# Substitutions in a minibinder against a HEAT repeat protein

The target was a HEAT repeat domain-containing protein from Terriglobia.

Target sequence: MRYQAVVERSRAEVESLLQSSDEQQISNALLSAAYYDPDWKWVQEKCLAFSYHRASAVRWNAATCFGHLARIHRQLDLEIVLQRLEELRADPLVKSSVEDALDDIRFYMKFQ

Starting binder sequence: NPDERDPVSRRQRKELAKAANAGDAARIAEVLQDVFRRNGFPPEWDDLLAEIARQDPGIIQRMASAMLRMDDDEFNEAVDEWERAQ

Folding the sequences together gives this model.
Amino acid sequence: MRYQAVVERSRAEVESLLQSSDEQQISNALLSAAYYDPDWKWVQEKCLAFSYHRASAVRWNAATCFGHLARIHRQLDLEIVLQRLEELRADPLVKSSVEDALDDIRFYMKFQ
Amino acid sequence: NPDERDPVSRRQRKELAKAANAGDAARIAEVLQDVFRRNGFPPEWDDLLAEIARQDPGIIQRMASAMLRMDDDEFNEAVDEWERAQ
């Protein structure tokens, strides 16, 4: 088994993988978009939509990606994202990724 | 820019460095599992990391050090060494 960094994918490839029934492919697409797509708002919209997904792994990765957006772009719609993260925080299956995302947001989005 | 692709969060980096410095193989595996989960890697990594830590603490130590340096080649060389010994 080999470790590989998060793969860069085109927007068209991301959109195709987001239609998959395979939750690993969906999560990989969200991560690729968060790491590499320059349009943070488009990525945020996808992460918000998939934060409601029936698979906990997908919701978990959607939450993680809000943290990546804060780290990489230093931009989020904070009111919307923080509200969604607070809702997800009540779910023990995804709470750990929510806490990590909140830590990233507090650190990288802090105004001084 | 280098930290834009860093799979390890600020919190996880501290925990991974602490575990590596203590030689705590089980804790290293737990932190790496969390890092890999956070970055959408296949769930088979959970069992692999736990087994490496149990069987060869030296190899999981090398993997932690490689991750902290973002040295993917060294990380994979350590995994390959363990797999050859199986």
């Amino acid at each position: 088994m080999r470790y590989q960094a998060v793969v860069e994918r085109s927007r068209a490839e991301v959109e195709s993988l987001l239609q998959s029934s395979d939750e690993q492919q969906i999560s990989n697409a969200l991560l690729s978009a968060a790491y590499y797509d320059p349009d943070w708002k488009w990525v945020q919209e996808k992460c918000l939509a998939f934060s409601y997904h029936r698979a906990s792994a997908v919701r978990w990765n959607a939450a993680t990606c809000f943290g990546h957006l804060a780290r990489i772009h230093r931009q989020l719609d904070l009111e919307i994202v923080l509200q969604r993260l607070e809702e997800l925080r009540a779910d023990p299956l995804v709470k750990s990724s929510v806490e990590d995302a909140l830590d990233d947001i507090r650190f990288y989005m802090k105004f001084q | 820019n280098p930290d834009e692709r860093d799979p390890v969060s600020r919190r996880q980096r501290k925990e991974l460095a602490k575990a590596a410095n203590a030689g705590d193989a089980a804790r290293i595996a737990e932190v790496l599992q969390d890092v890999f989960r956070r970055n959408g890697f296949p769930p088979e990594w959970d069992d692999l990391l736990a087994e490496i830590a149990r069987q060869d603490p030296g190899i999981i130590q090398r993997m932690a050090s490689a991750m902290l340096r973002m040295d993917d080649d060294e990380f994979n060389e350590a995994v390959d060494e363990w797999e050859r010994a199986q």

All structures and binding outcomes here are computed predictions, with no measured affinities behind them.

## Round 1: R11->A + D34->H + N76->L

The substitutions R11->A + D34->H + N76->L gave a poorer predicted binder than the starting design. Binder R11 had formed a salt bridge with target D103, while D34 had no stable partner. Binder N76 had rested against target R2 and Y3 and hydrogen-bonded to the Y3 backbone. Alanine and leucine side chains cannot make those polar interactions, but the variant could not be placed reliably on the target, leaving the cause uncertain. The starting sequence remained the working design.

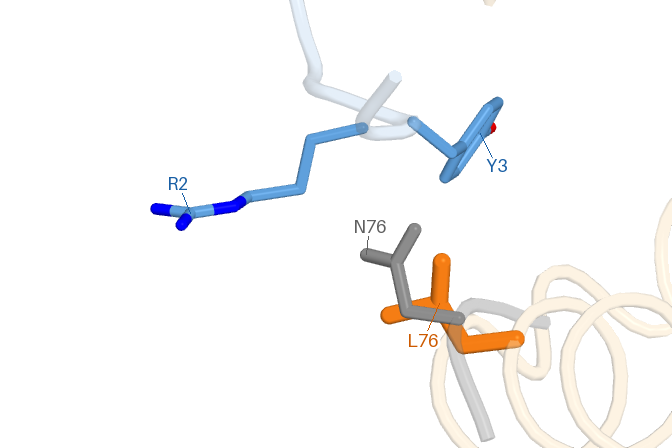
N76->L is shown with the old side chain in gray, the new one in orange, and target R2 and Y3 in blue. Throughout, dashed lines are the polar contacts of just the one model drawn; the text goes by what most predictions agree on, which may be fewer bonds.

## Round 2: R37->S

With R37->S, the design was about as likely to bind, by the model, and the substitution was dropped. In binder helix 2, arginine had only grazed target W60 and N61, and serine still grazed W60. The long side chain apparently contributed little at this stage.

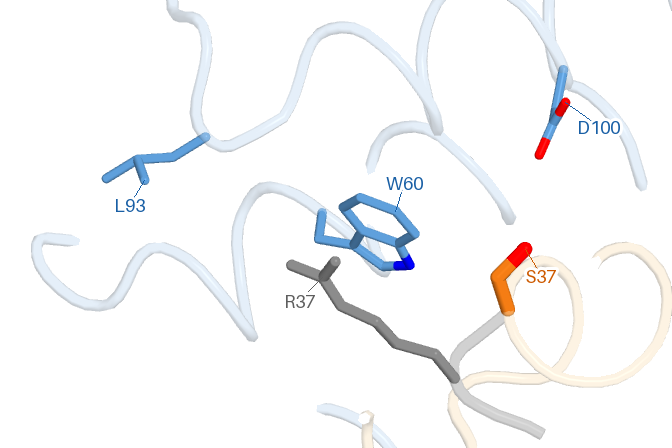
R37->S is shown with target W60, L93 and D100.

## Round 3: G40->D + P42->A + E44->M

G40->D + P42->A + E44->M came out roughly level by the score and was not kept. In the binder loop after helix 2, aspartate gave up glycine's backbone hydrogen bond to target Q24 and brushed N28 and L31, while A42 lightly touched Q24. Binder M44 lay against target M1, as glutamate had. Binder F41 traded target Y3 and Q4 for A57 and its own backbone bond to Q24, possibly compensating.

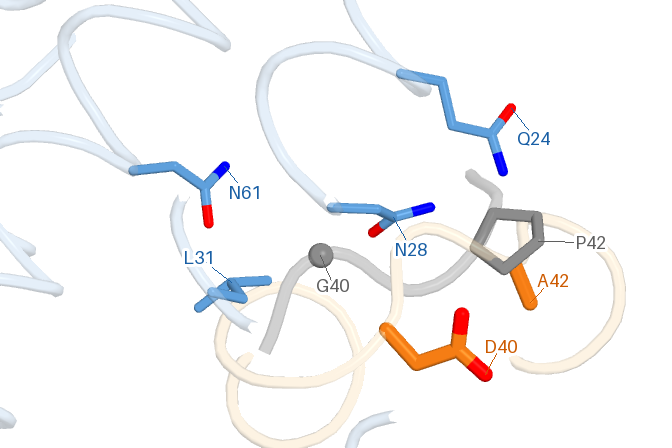
G40->D + P42->A appears with target Q24, N28, L31 and N61.

## Round 4: D80->I

D80->I produced a comparable predicted binder, so the working design stood. In binder helix 5, a salt bridge to target R2 gave way to simple packing. Nearby binder E83 formed a new salt bridge with R2, which may have covered the loss.

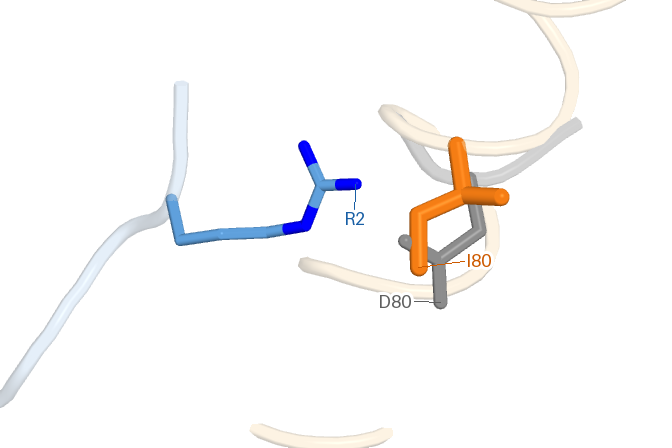
D80->I is drawn beside target R2.

## Round 5: F41->Q

F41->Q made the design far more likely to bind, by the model, and was carried forward. Phenylalanine in this binder loop had lain against target Y3 and Q4. Glutamine kept both contacts, hydrogen-bonded to the Q4 backbone, and used its own backbone to bond with target Q24.

An amide can pair with exposed backbone groups as a phenyl ring cannot, which probably suited this target loop. Farther away, binder R10, R11 and Q12 gained contacts with target Y108, E99 and D100, respectively, although some packing on target M1 and Y3 was lost.

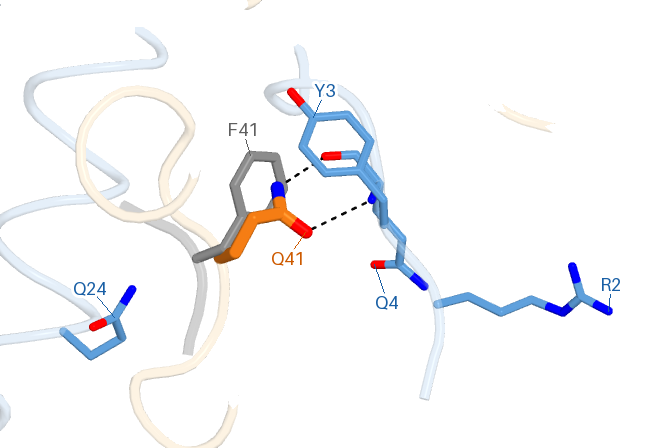
F41->Q is shown among target R2, Y3, Q4 and Q24.

## Round 6: R5->H

Against the new working design, R5->H was about equal by the score and was set aside. Arginine in the binder's opening loop had skimmed target R71, whereas histidine settled against target Y36. The added ring contact brought no evident benefit.

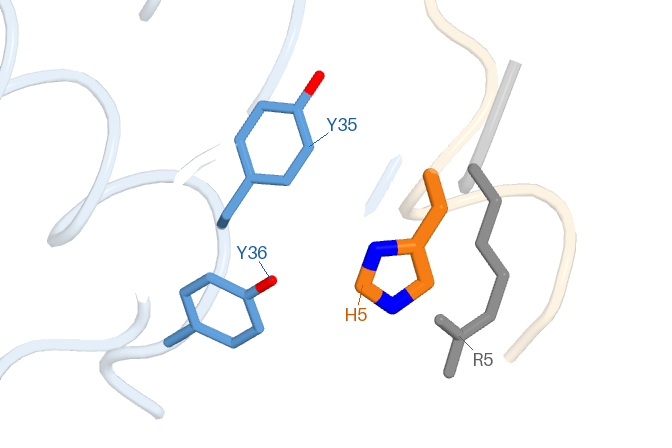
R5->H appears beside target Y35 and Y36.

## Round 7: D80->F

D80->F left the design neither a better nor a poorer predicted binder, and aspartate stayed. The salt bridge to target R2 disappeared, and phenylalanine found no lasting partner, though binder W45 and N76 regained packing on target Y3. Together with round 4, this suggested that the charge at position 80 was dispensable.

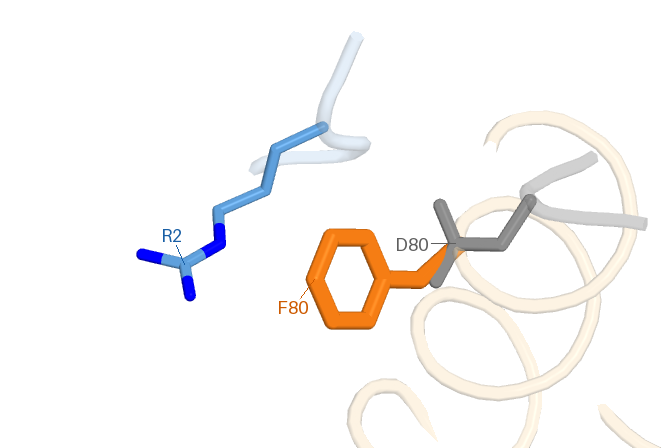
D80->F is shown with target R2.

## Round 8: G40->R

G40->R was inferior by the score and was discarded. The binder glycine's backbone had hydrogen-bonded to target Q24 and N28. Arginine bonded to Q24 and leaned on target S27 and L31, but the N28 bond vanished, as did the one between binder Q12 and target D100. Accommodating the long side chain may have shifted the binder.

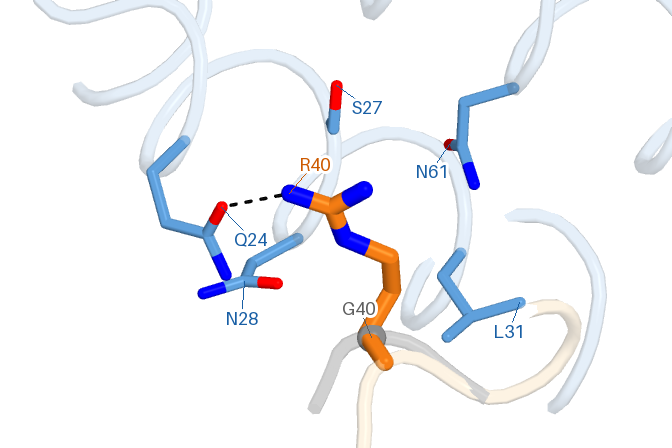
G40->R is drawn with target Q24, S27, N28 and L31.

## Round 9: R37->F

A far poorer predicted binder resulted from R37->F, so arginine was retained. By now, binder R37 lay against target W60 and made a backbone hydrogen bond to target N61. Phenylalanine contacted target A57 and W60 without that bond, and binder D34 and R38 lost contacts with target S96 and H68. Since serine had been tolerated in the starting design, the rigid ring may have unseated helix 2.

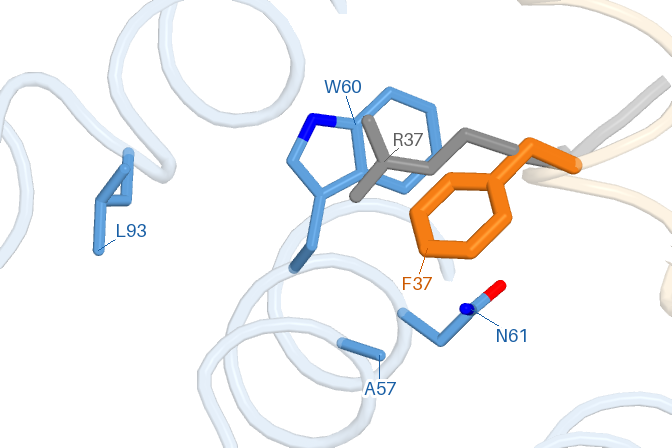
R37->F appears with target A57, W60, N61 and L93.

## Round 10: E44->Y

E44->Y made the design less likely to bind, by the model, and was rejected. In binder helix 3, tyrosine pressed against target M1, which glutamate had scarcely reached. However, backbone hydrogen bonds from binder R37 to target N61 and from binder Q41 to target Q24 were lost, plausibly outweighing the added packing.

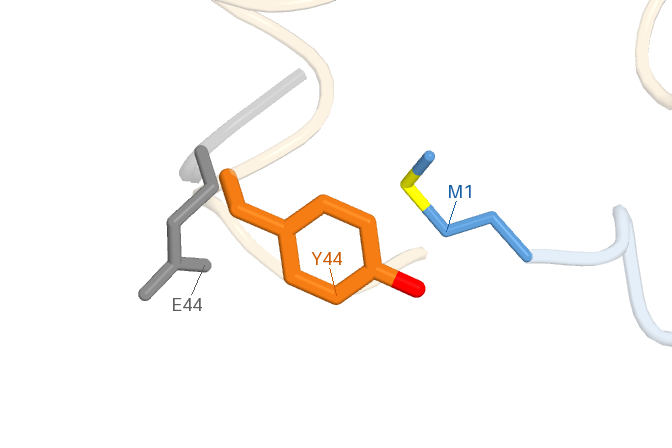
E44->Y is shown beside target M1.

## Round 11: V79->T

By the score, V79->T made little difference, and it was not adopted. Valine and threonine have similar shapes, and from binder helix 5 each made only glancing contact with target M1.

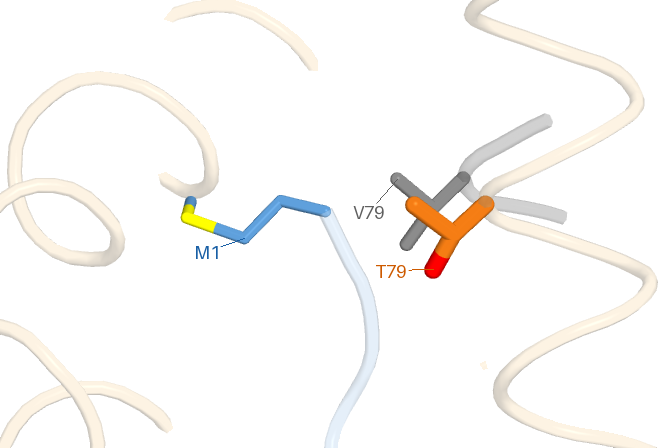
V79->T is drawn with target M1.

## Round 12: R38->I

R38->I yielded a poorer predicted binder and went no further. From binder helix 2, arginine had stretched along target W60, T64 and H68 and formed a salt bridge with D104, despite lying near the target's positively charged R71. Isoleucine retained only the W60 and T64 packing. Losing a polar interaction without replacing it probably cost more than removing the repulsion gained.

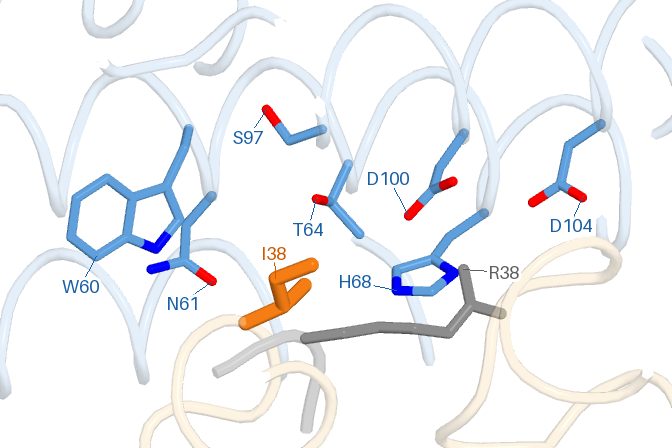
R38->I appears with target W60, T64, H68 and D104.

## Round 13: L48->W + N76->D + V79->A

After L48->W + N76->D + V79->A, binding was about as likely, by the model, and the working design was unchanged. Binder W48 contacted target M1 as leucine had, while A79 lost valine's faint contact there. Binder D76 stayed against target R2 but lacked the hydrogen bond to the Y3 backbone. That bond seemed expendable here, although opposing effects could have cancelled.

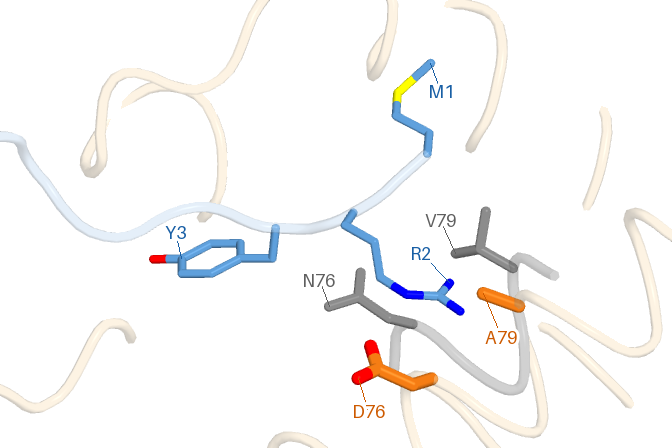
N76->D + V79->A is shown with target M1, R2 and Y3.

## Round 14: S9->A + G40->E + P43->S

S9->A + G40->E + P43->S proved far inferior by the score and was abandoned. Binder S9 had contacted target D100, binder P43 had rested on target Q24, and binder G40 had bonded to target Q24 and N28. No dependable arrangement of the new complex emerged. Replacing both glycine and proline might have altered the turn into helix 3, but no single substitution could be blamed.

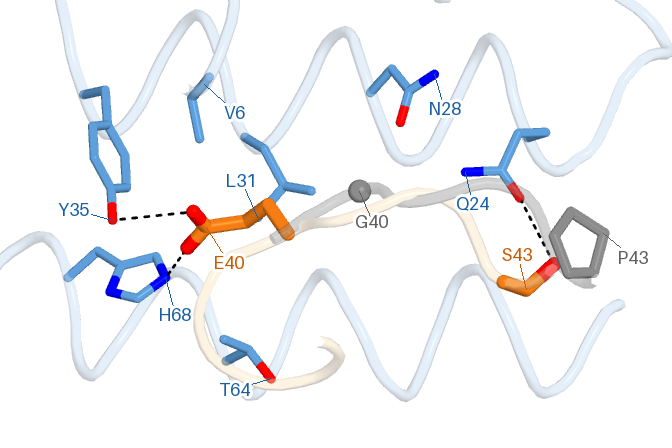
G40->E + P43->S is drawn with target Q24, N28, L31 and Y35.

## Round 15: R38->N

R38->N was superior by the score and entered the working design. Asparagine gave up the salt bridge to target D104, but avoided the like charge of target R71 and hydrogen-bonded to target W60 and T64. Isoleucine had also removed the charge and fared worse, so the new hydrogen bonds were the likelier explanation. The backbone of binder R10 also picked up a bond to target D104.

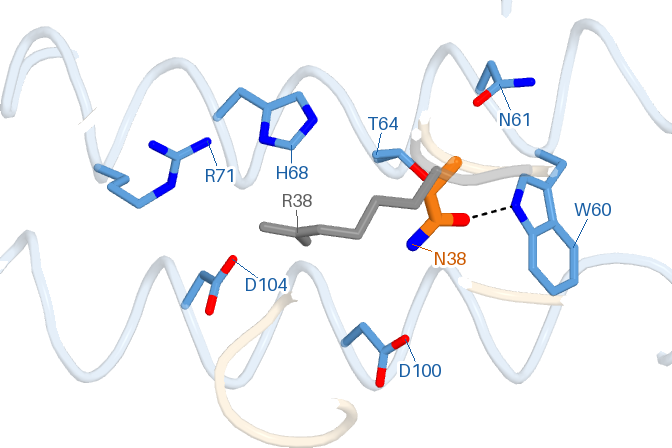
R38->N appears among target W60, T64, R71 and D104.

## Round 16: R11->Q + D72->N + N76->R

With R11->Q + D72->N + N76->R, the design was far less likely to bind, by the model, and none was kept. Binder R11 had lain across the acidic target residues E99, D100 and D103, forming a salt bridge with D100; glutamine hardly reached that patch. Binder N72 lost aspartate's contact with target Y3. Binder R76 also lost Y3 and brought positive charge beside target R2. Any of these could have contributed.

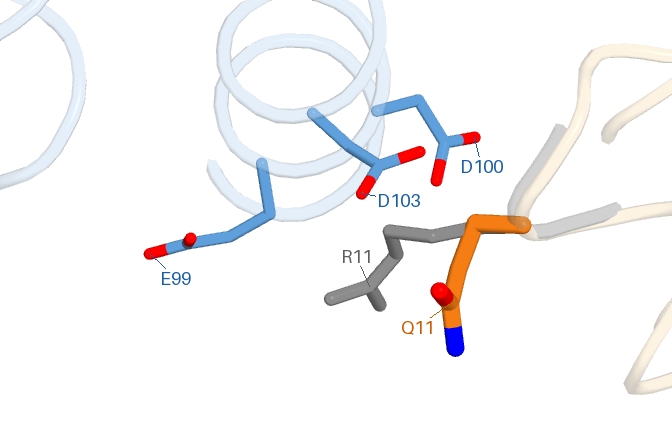
R11->Q is shown with target E99, D100 and D103.

## Round 17: E4->L + F36->M + N38->R

E4->L + F36->M + N38->R gave a better predicted binder and became the working design. Binder L4 preserved the backbone bond to target R71 and the packing on I72, a hydrophobic neighbor that may suit leucine. Binder M36 contacted target Y3 as phenylalanine had. Restored R38 exchanged the hydrogen bonds to target W60 and T64 for the D104 salt bridge, again near R71. The contacts did not clearly explain the gain, and this combined change could not show that arginine had overtaken asparagine.

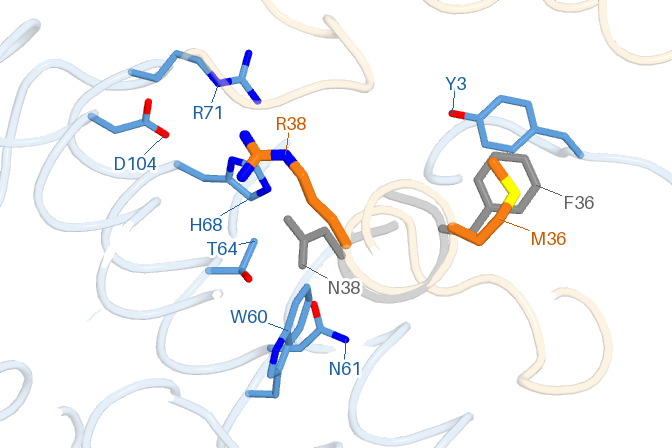
N38->R + F36->M is drawn with target Y3, W60, T64, R71 and D104.

## The final design: E4->L + F36->M + F41->Q

The round 17 design was the best overall, a far better predicted binder than the start, with a confidently modelled interface.

Final binder sequence: NPDLRDPVSRRQRKELAKAANAGDAARIAEVLQDVMRRNGQPPEWDDLLAEIARQDPGIIQRMASAMLRMDDDEFNEAVDEWERAQ

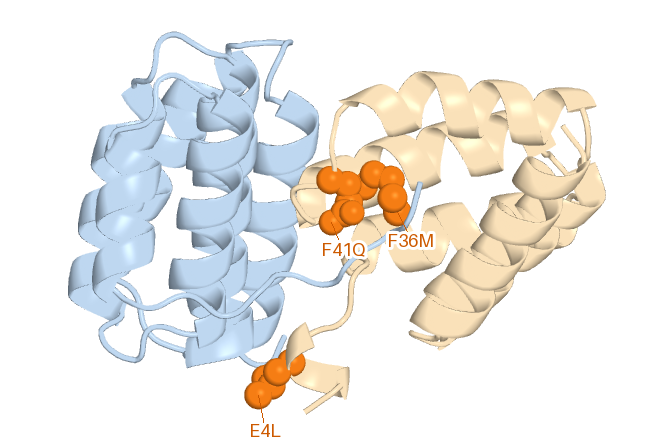
The whole final complex shows the target in pale blue, the binder in pale orange, and side chains differing from the start as orange spheres.

## What this target wants from a binder

The predictions most clearly favored glutamine at binder position 41, bonding to the target Q4 backbone. Around it, binder M36, W45, L48 and F75 supplied hydrophobic packing for target M1 and Y3, with N76 bonding to the Y3 backbone. Positively charged binder R10 and R11 met target D103 and D100, though neither was tested alone. At binder position 38, the predictions favored a polar side chain, asparagine or arginine, over isoleucine.

They disfavored phenylalanine at binder position 37, arginine in place of G40, and tyrosine at 44, each of which added local packing while hydrogen bonds were lost. Positive charge beside target R2 was also suspect, while binder positions 5, 79 and 80 tolerated the substitutions tried.